An aspartate on a helix, with other acidic residues close by, marks the site considered here on a DUF1566 domain-containing protein from Marinobacter. The binder is a nanobody, and both chains are numbered sequentially rather than by an antibody scheme. Every structure and binding outcome described is predicted, and none is measured.

The target sequence is: MQKRFSALVMASAFTVLSASNVYAAPECKGESLTPDSQFTLMEDQVLDKKTELVWKRCAEGMSWNDGACAGEAAQLTYEEAIARYDEDGSGWRLPDSDELMGLRAGRAYASGCIHPALNTTAFPGEEQVGGYWSSTPSYMSGAATSVDFRNGAPSDGTQRSKPLRIRLVKNQ

The starting nanobody is: EVQLVESGGGLVQAGGSLGLSCSASGLTFSKYQMGWYRQAPGKQREFVARIYRLGDTFYADTVKGRFTISRDNAKNTVYLQMNSLKPEDTAVYYCSSHSSRGTYYWGQGTLVTVSS

Backbone model:
Amino acid sequence: MQKRFSALVMASAFTVLSASNVYAAPECKGESLTPDSQFTLMEDQVLDKKTELVWKRCAEGMSWNDGACAGEAAQLTYEEAIARYDEDGSGWRLPDSDELMGLRAGRAYASGCIHPALNTTAFPGEEQVGGYWSSTPSYMSGAATSVDFRNGAPSDGTQRSKPLRIRLVKNQ
Amino acid sequence: EVQLVESGGGLVQAGGSLGLSCSASGLTFSKYQMGWYRQAPGKQREFVARIYRLGDTFYADTVKGRFTISRDNAKNTVYLQMNSLKPEDTAVYYCSSHSSRGTYYWGQGTLVTVSS
Repeated sequence: MQKRFSALVMASAFTVLSASNVYAAPECKGESLTPDSQFTLMEDQVLDKKTELVWKRCAEGMSWNDGACAGEAAQLTYEEAIARYDEDGSGWRLPDSDELMGLRAGRAYASGCIHPALNTTAFPGEEQVGGYWSSTPSYMSGAATSVDFRNGAPSDGTQRSKPLRIRLVKNQ
Repeated sequence: EVQLVESGGGLVQAGGSLGLSCSASGLTFSKYQMGWYRQAPGKQREFVARIYRLGDTFYADTVKGRFTISRDNAKNTVYLQMNSLKPEDTAVYYCSSHSSRGTYYWGQGTLVTVSS
């Protein structure tokens, strides 16, 4: 769910006739749901000390490069993601919906503001912003569960054919 | 055998409050997401609220700010506190649980009727 703000103007010296779209919502002041202190950074991986889970810091398809995630994130349908990553023997797997929700840094619905939906110290780069598959099926036919880290919103109704990003997790 | 048993439904006047509870057995409660769904006559079952294994919550837009989901893992119970009730909230309310593997369990439902 996107909240669109029709807005006017952060004019410098020039007034354009209109700014087409200006997102004016400020970052929320509250504490992060997943503060930096919750994470132990380990190169391309991060330990979440609250859950004792280890996450890849880059979405699949991207490469860790000296403190940043480079490249483009792979986007897979649900069945492609399950076939590729579910129980492949490496220990790395798709997160279930609880685990994926555990990465939310904030809720998009705080009054008049937007939290960062994902901790950017642990998971750097705007290219990682978007929808992610969980391994958890949905009760809704043809759908599976996902979390959108643009706004921190979970969904039970995401069509399985939709291509979404993947973030892998393992037990410590 | 997993069993989910709802209670607390009944008739309430618009603007009133009602608390639902759901007792779970046959599962390791702390390892499950718990939720509430509802179904009005002639309509599809719709999501109301969910509480995740790790404690985060999520609400349908139609109930946000009025309903509160909570859980007591020691009692294997999930609650739905419903405030500022409207006639549109009239429905059978179902408790749900599901595992990380997507197995969903459902209760039998409890009827909530909100009179105008």

Each mutant is built on, and compared with, the best design so far, called the template. Substitutions are always in the binder.

With Tyr52 to Leu and Arg53 to Met, predicted binding moves sharply downward. In the template's CDR2, Tyr52 rests against target Asp98, Met101 and Pro154, while Arg53 forms salt bridges with target Asp96 and Asp98. The mutant cannot be placed reliably on the target. It lacks both an aromatic ring and a positive charge, and either loss could be responsible.

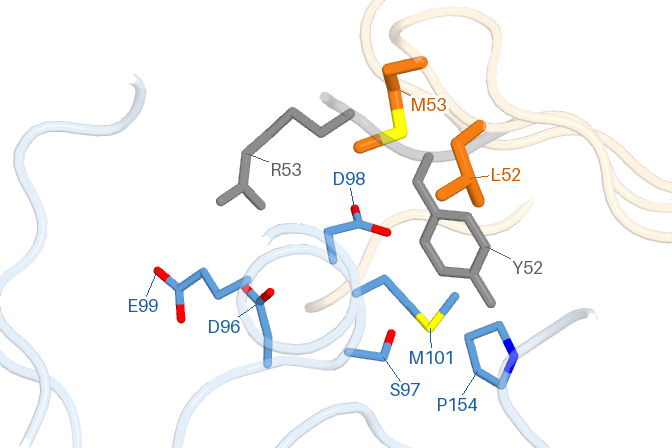
Tyr52 to Leu and Arg53 to Met near target Asp96, Asp98, Met101 and Pro154, with old side chains gray, new ones orange and target residues blue. Dashes in these pictures mark polar contacts in a single prediction; the text goes by what most predictions agree on, which may be fewer bonds.

Introduced alone, Gln33 to Arg is a large setback for predicted binding. This CDR1 glutamine hydrogen bonds to target Ser97 and Asp98, and its replacement leaves no dependable model of the complex. Although arginine complements the local charge, it is probably too long for a space that suits a neutral amide.

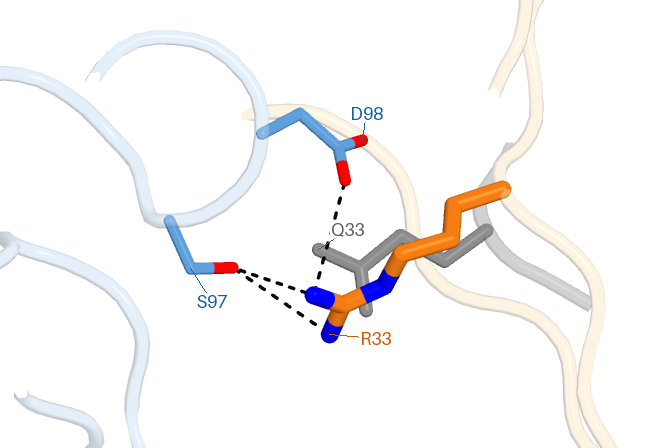
Gln33 to Arg beside target Ser97 and Asp98.

The binder with Arg53 to Tyr and Leu54 to Ile is predicted to be far weaker than the template. No trustworthy pose emerges. Leu54 only grazes target Thr51 and Gly102, so the likelier cause is the loss of arginine's charge beside the target aspartates, although the substitutions are not separated.

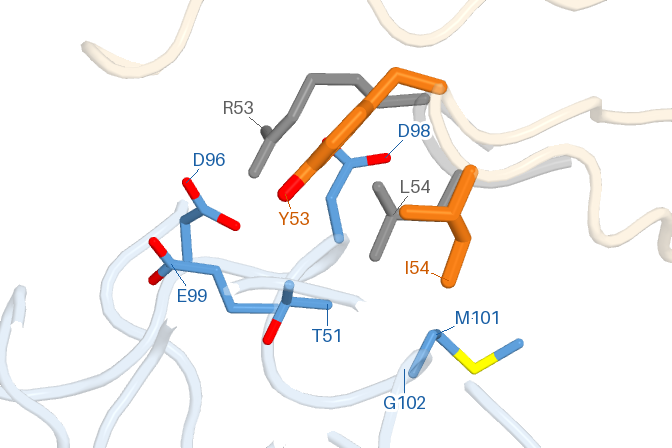
Arg53 to Tyr and Leu54 to Ile, overlaid on the template pose near target Thr51, Asp96, Asp98 and Gly102.

Phe58 to Tyr is expected to strengthen the complex. Both rings lie against target Pro154, and the added hydroxyl has no evident partner. The differences appear elsewhere in CDR2: Tyr52 gains contact with target Ser97 and Leu54 with target Asp98 and Glu99, while Asp56 loses its salt bridge to target Arg107. The loop may be settling more closely against the helix. This mutant becomes the template.

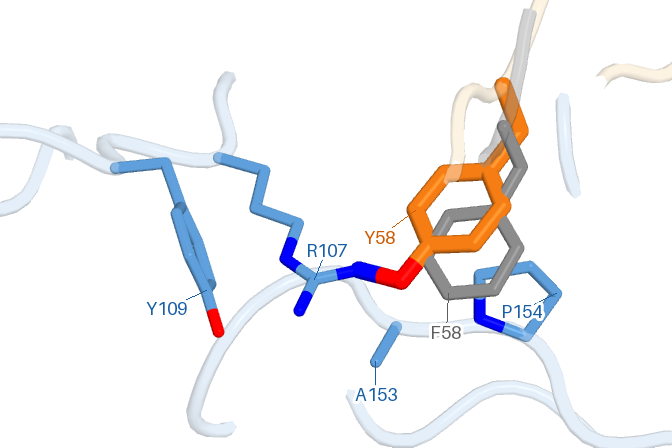
Phe58 to Tyr with target Arg107, Tyr109, Ala153 and Pro154.

The sequence containing Arg53 to Tyr and Thr57 to Val is predicted to bind much more loosely. Tyr53 hydrogen bonds to target Asp96 and keeps the backbone hydrogen bond to target Asp98, but cannot reproduce the salt bridges. Val57 loses the backbone hydrogen bond that threonine makes to target Arg104. Asp56 recovers its pairing with target Arg107, apparently too little to compensate. The result suggests that hydrogen bonding at position 53 is a poor substitute for charge, though valine may share the cost.

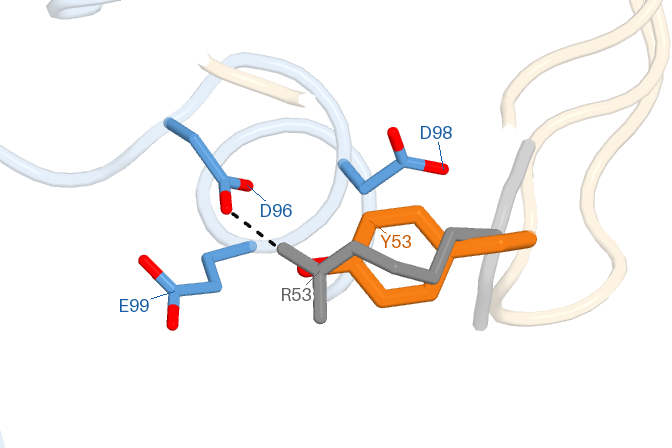
Arg53 to Tyr facing target Asp96, Asp98 and Glu99.

Once Asp56 to Asn and Tyr104 to Phe are introduced, binding is expected to increase. Asp56 lies against target Met101, whereas Asn56 hydrogen bonds to its backbone. An amide can donate such a bond and plausibly sits more comfortably near an acidic helix. In CDR3, Phe104 keeps the contact with target Tyr139 but not that with Ser138. Tyr58 gains target Met101 and Arg104, while Leu54 leaves target Asp98 and Thr57 loses its backbone bond. Neither substitution can be credited alone, and both are carried forward.

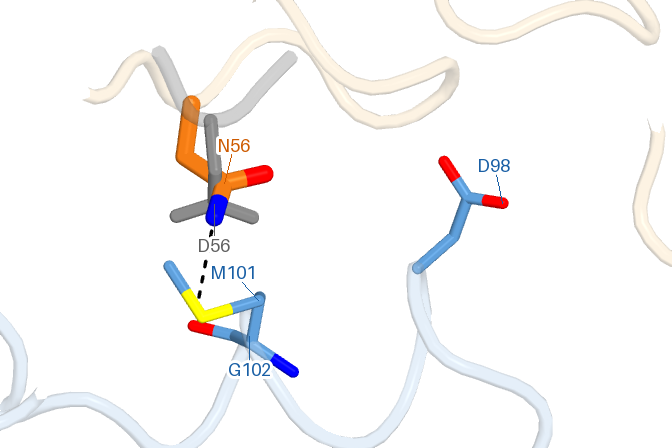
Asp56 to Asn beside target Asp98, Met101 and Gly102.

For Tyr52 to Val, the predicted direction is steeply downward. The tyrosine covers target Ser97, Asp98 and Met101, and the valine mutant finds no reliable placement. A short, branched side chain probably cannot span this face of the helix, a reading that also fits the earlier mutant carrying leucine here.

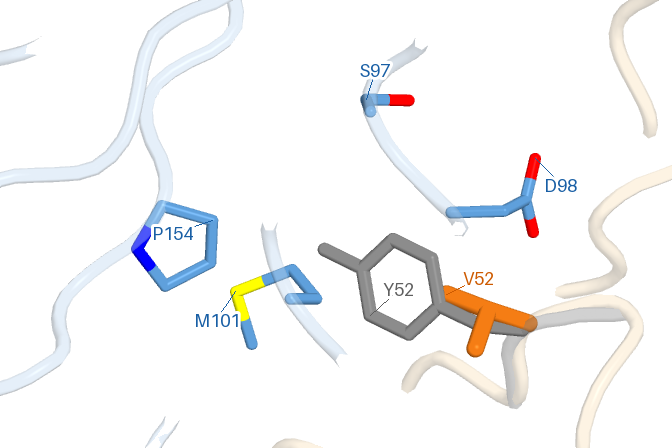
Tyr52 to Val, overlaid on the template pose beside target Ser97, Asp98, Met101 and Pro154.

In this binder, Arg50 to Glu is a severe setback for modelled binding. Arg50, in CDR2, forms a salt bridge with target Asp156, and after the charge reversal the pose is uncertain. Facing one carboxylate with another presumably turns attraction into repulsion.

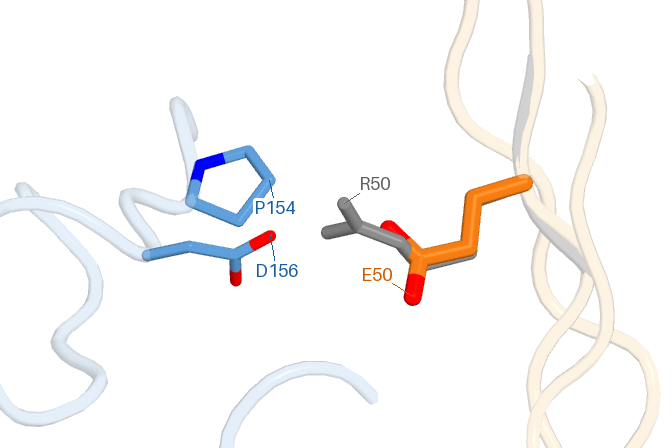
Arg50 to Glu, overlaid on the template pose near target Pro154 and Asp156.

The binder with His98 to Phe is predicted to be comparable to the template. This CDR3 histidine touches target Thr136 and hydrogen bonds to the backbone of Pro137. Phenylalanine gives up that bond but spreads across target Thr136, Tyr139 and Thr145, so broader packing may offset the lost polar contact. The template keeps histidine.

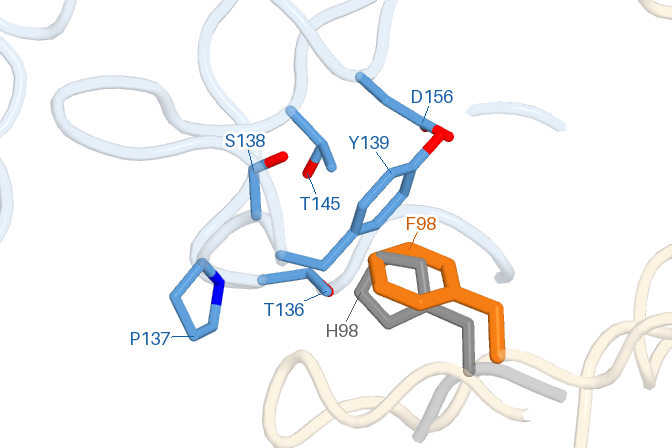
His98 to Phe among target Thr136, Pro137, Tyr139 and Thr145.

Tyr58 to Trp with Ser100 to Tyr is expected to weaken the complex. The larger ring at position 58 retains target Arg104, Ala153 and Pro154, but exchanges Met101 for Gly152. In CDR3, Tyr100 stays against target Asp96 and adds a backbone hydrogen bond to Thr136. Framework Tyr37 also gains contact with target Tyr139, and Thr57 regains its backbone bond. These contacts do not explain the decline, and neither substitution is retained.

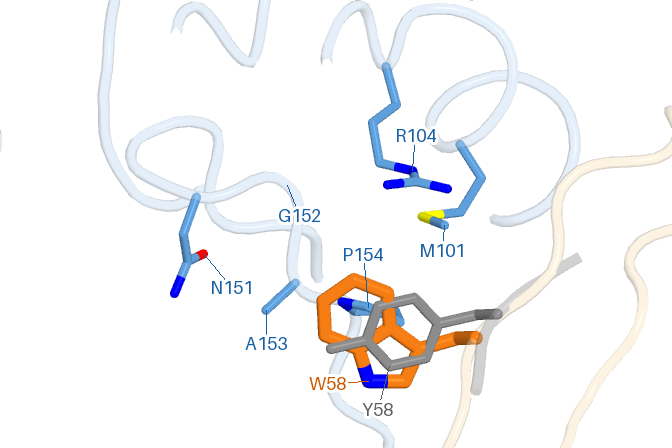
Tyr58 to Trp with target Met101, Arg104, Gly152, Ala153 and Pro154.

The sequence carrying Gln33 to Arg and Tyr58 to Arg is predicted to bind far less tightly. The model no longer settles on a credible pose. Arg58 replaces a ring lying on a largely nonpolar patch and would bring positive charge near target Arg104. However, Gln33 to Arg is already very damaging alone, so little can be concluded about position 58.

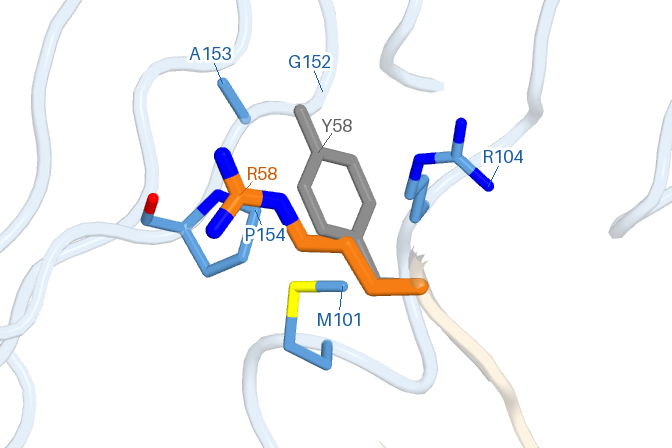
Tyr58 to Arg, overlaid on the template pose near target Met101, Arg104, Ala153 and Pro154.

With Thr57 to Ile and Thr103 to Glu in place, binding is expected to rise relative to the template. Thr57 only brushes target Arg104, whereas Ile57 makes a backbone hydrogen bond to it. Tyr59 now meets target Tyr109 and Leu54 returns to target Asp98, although Asn56 loses its hydrogen bond to target Met101 and Tyr58 its contact with that residue. Position 103, in CDR3, has no persistent target contact in either form. A shift in the seating of CDR2 is a plausible cause, but an indirect effect of glutamate is not excluded. Both substitutions enter the template.

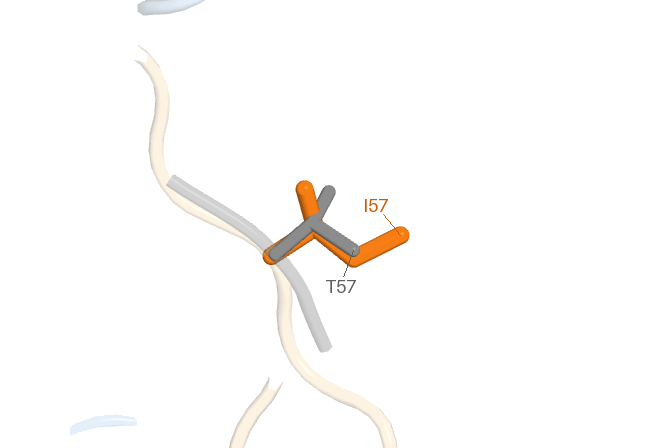
Thr57 to Ile, with no target residue near enough to be drawn.

Gln33 to Glu together with Arg53 to Asn sends predicted binding sharply downward. The template's Arg53 now pairs with target Glu99 as well as Asp96 and Asp98, while Gln33 bonds to target Ser97 and Asp98. The mutant has no convincing pose. Removing a positive charge and adding a negative one both seem ill suited to this acidic patch.

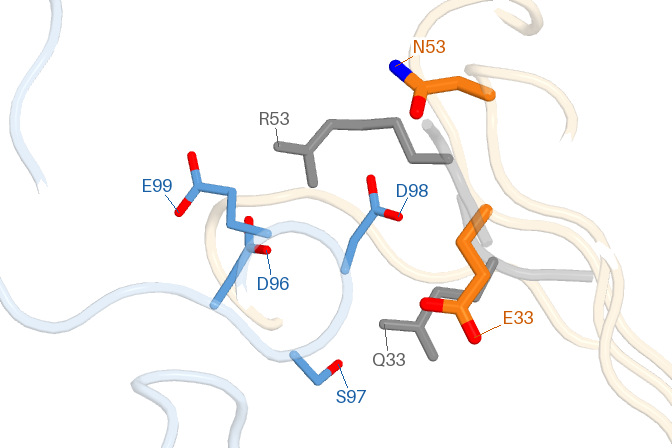
Gln33 to Glu and Arg53 to Asn facing target Asp96, Ser97, Asp98 and Glu99.

Introduced together, Leu54 to Asn and Ile57 to Met are a setback for predicted binding. Asn54 trades leucine's packing against target Asp98 and Glu99 for a hydrogen bond to the Asp98 backbone, and Met57 preserves the backbone bond to target Arg104. Asn56 again hydrogen bonds to target Met101 but no longer packs against it. Arg53 loses target Glu99, and Tyr59 loses target Tyr109. The new hydrogen bonds seem not to repay these losses.

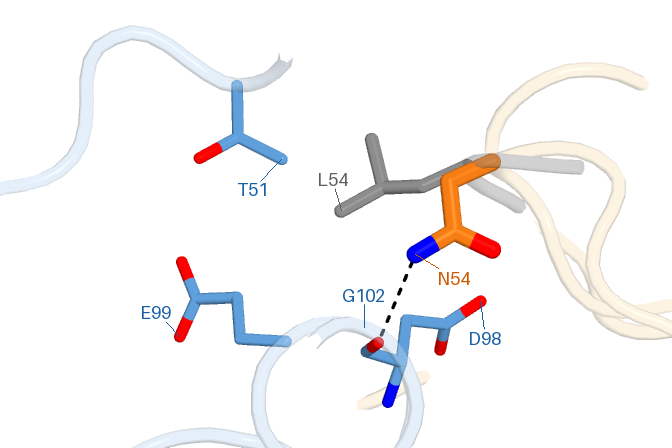
Leu54 to Asn near target Thr51, Asp98, Glu99 and Gly102.

The binder with His98 to Leu and Gly102 to Ser, both in CDR3, is predicted to be much weaker than the template. Leu98 keeps target Thr136 but loses the bond to Pro137, without the wider coverage that phenylalanine provides. Ser102 lies against target Pro137, which glycine scarcely reaches. Framework Tyr37 and Trp106 gain target Tyr139, but Arg53 and Leu54 lose target Glu99, and Tyr59 loses target Tyr109. Position 98 may need a ring, or the loop may need glycine's flexibility.

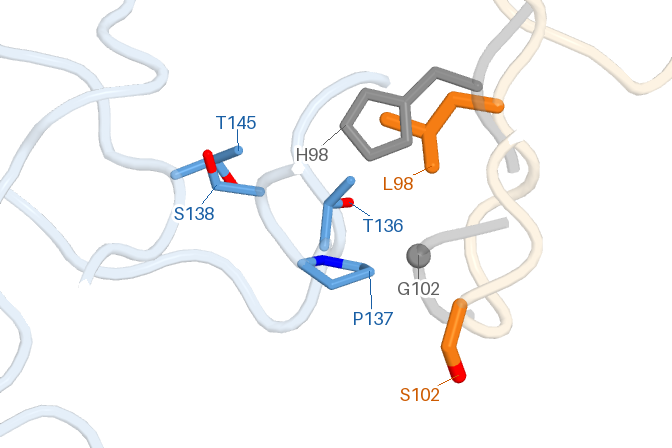
His98 to Leu and Gly102 to Ser beside target Thr136, Pro137, Ser138 and Thr145.

The best design overall carries Asp56 to Asn, Thr57 to Ile, Phe58 to Tyr, Thr103 to Glu and Tyr104 to Phe. It is predicted to bind far better than the starting nanobody, and its interface is modelled with confidence.

Its sequence is: EVQLVESGGGLVQAGGSLGLSCSASGLTFSKYQMGWYRQAPGKQREFVARIYRLGNIYYADTVKGRFTISRDNAKNTVYLQMNSLKPEDTAVYYCSSHSSRGEFYWGQGTLVTVSS

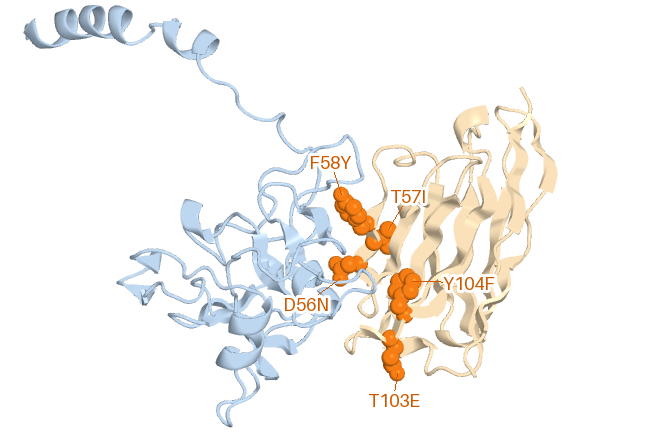
The final complex, with the target pale blue, the binder pale orange and the side chains that differ from the start as orange spheres.

The predictions favor a binder that meets the target's acidic helix with arginine at position 53, a neutral glutamine at 33 and a broad tyrosine ring at 52, with another arginine at 50 opposite target Asp156. Around this core they favor Leu54 against target Asp98 and Glu99, and Tyr58 over target Ala153 and Pro154. Asn56 beside target Met101, Ile57 beside target Arg104 and Phe104 against target Tyr139 also belong to the preferred design, although each is supported only as part of a pair. Binder position 98 accepts histidine or phenylalanine beside target Thr136.

The predictions argue against acidic side chains facing the target's aspartates, uncharged replacements for Arg53, aliphatic residues at 52 and arginine at 33. Extra bulk or an additional hydrogen bond does not by itself improve modelled binding, which is highest when the central polar contacts are preserved and the residues around them are adjusted modestly.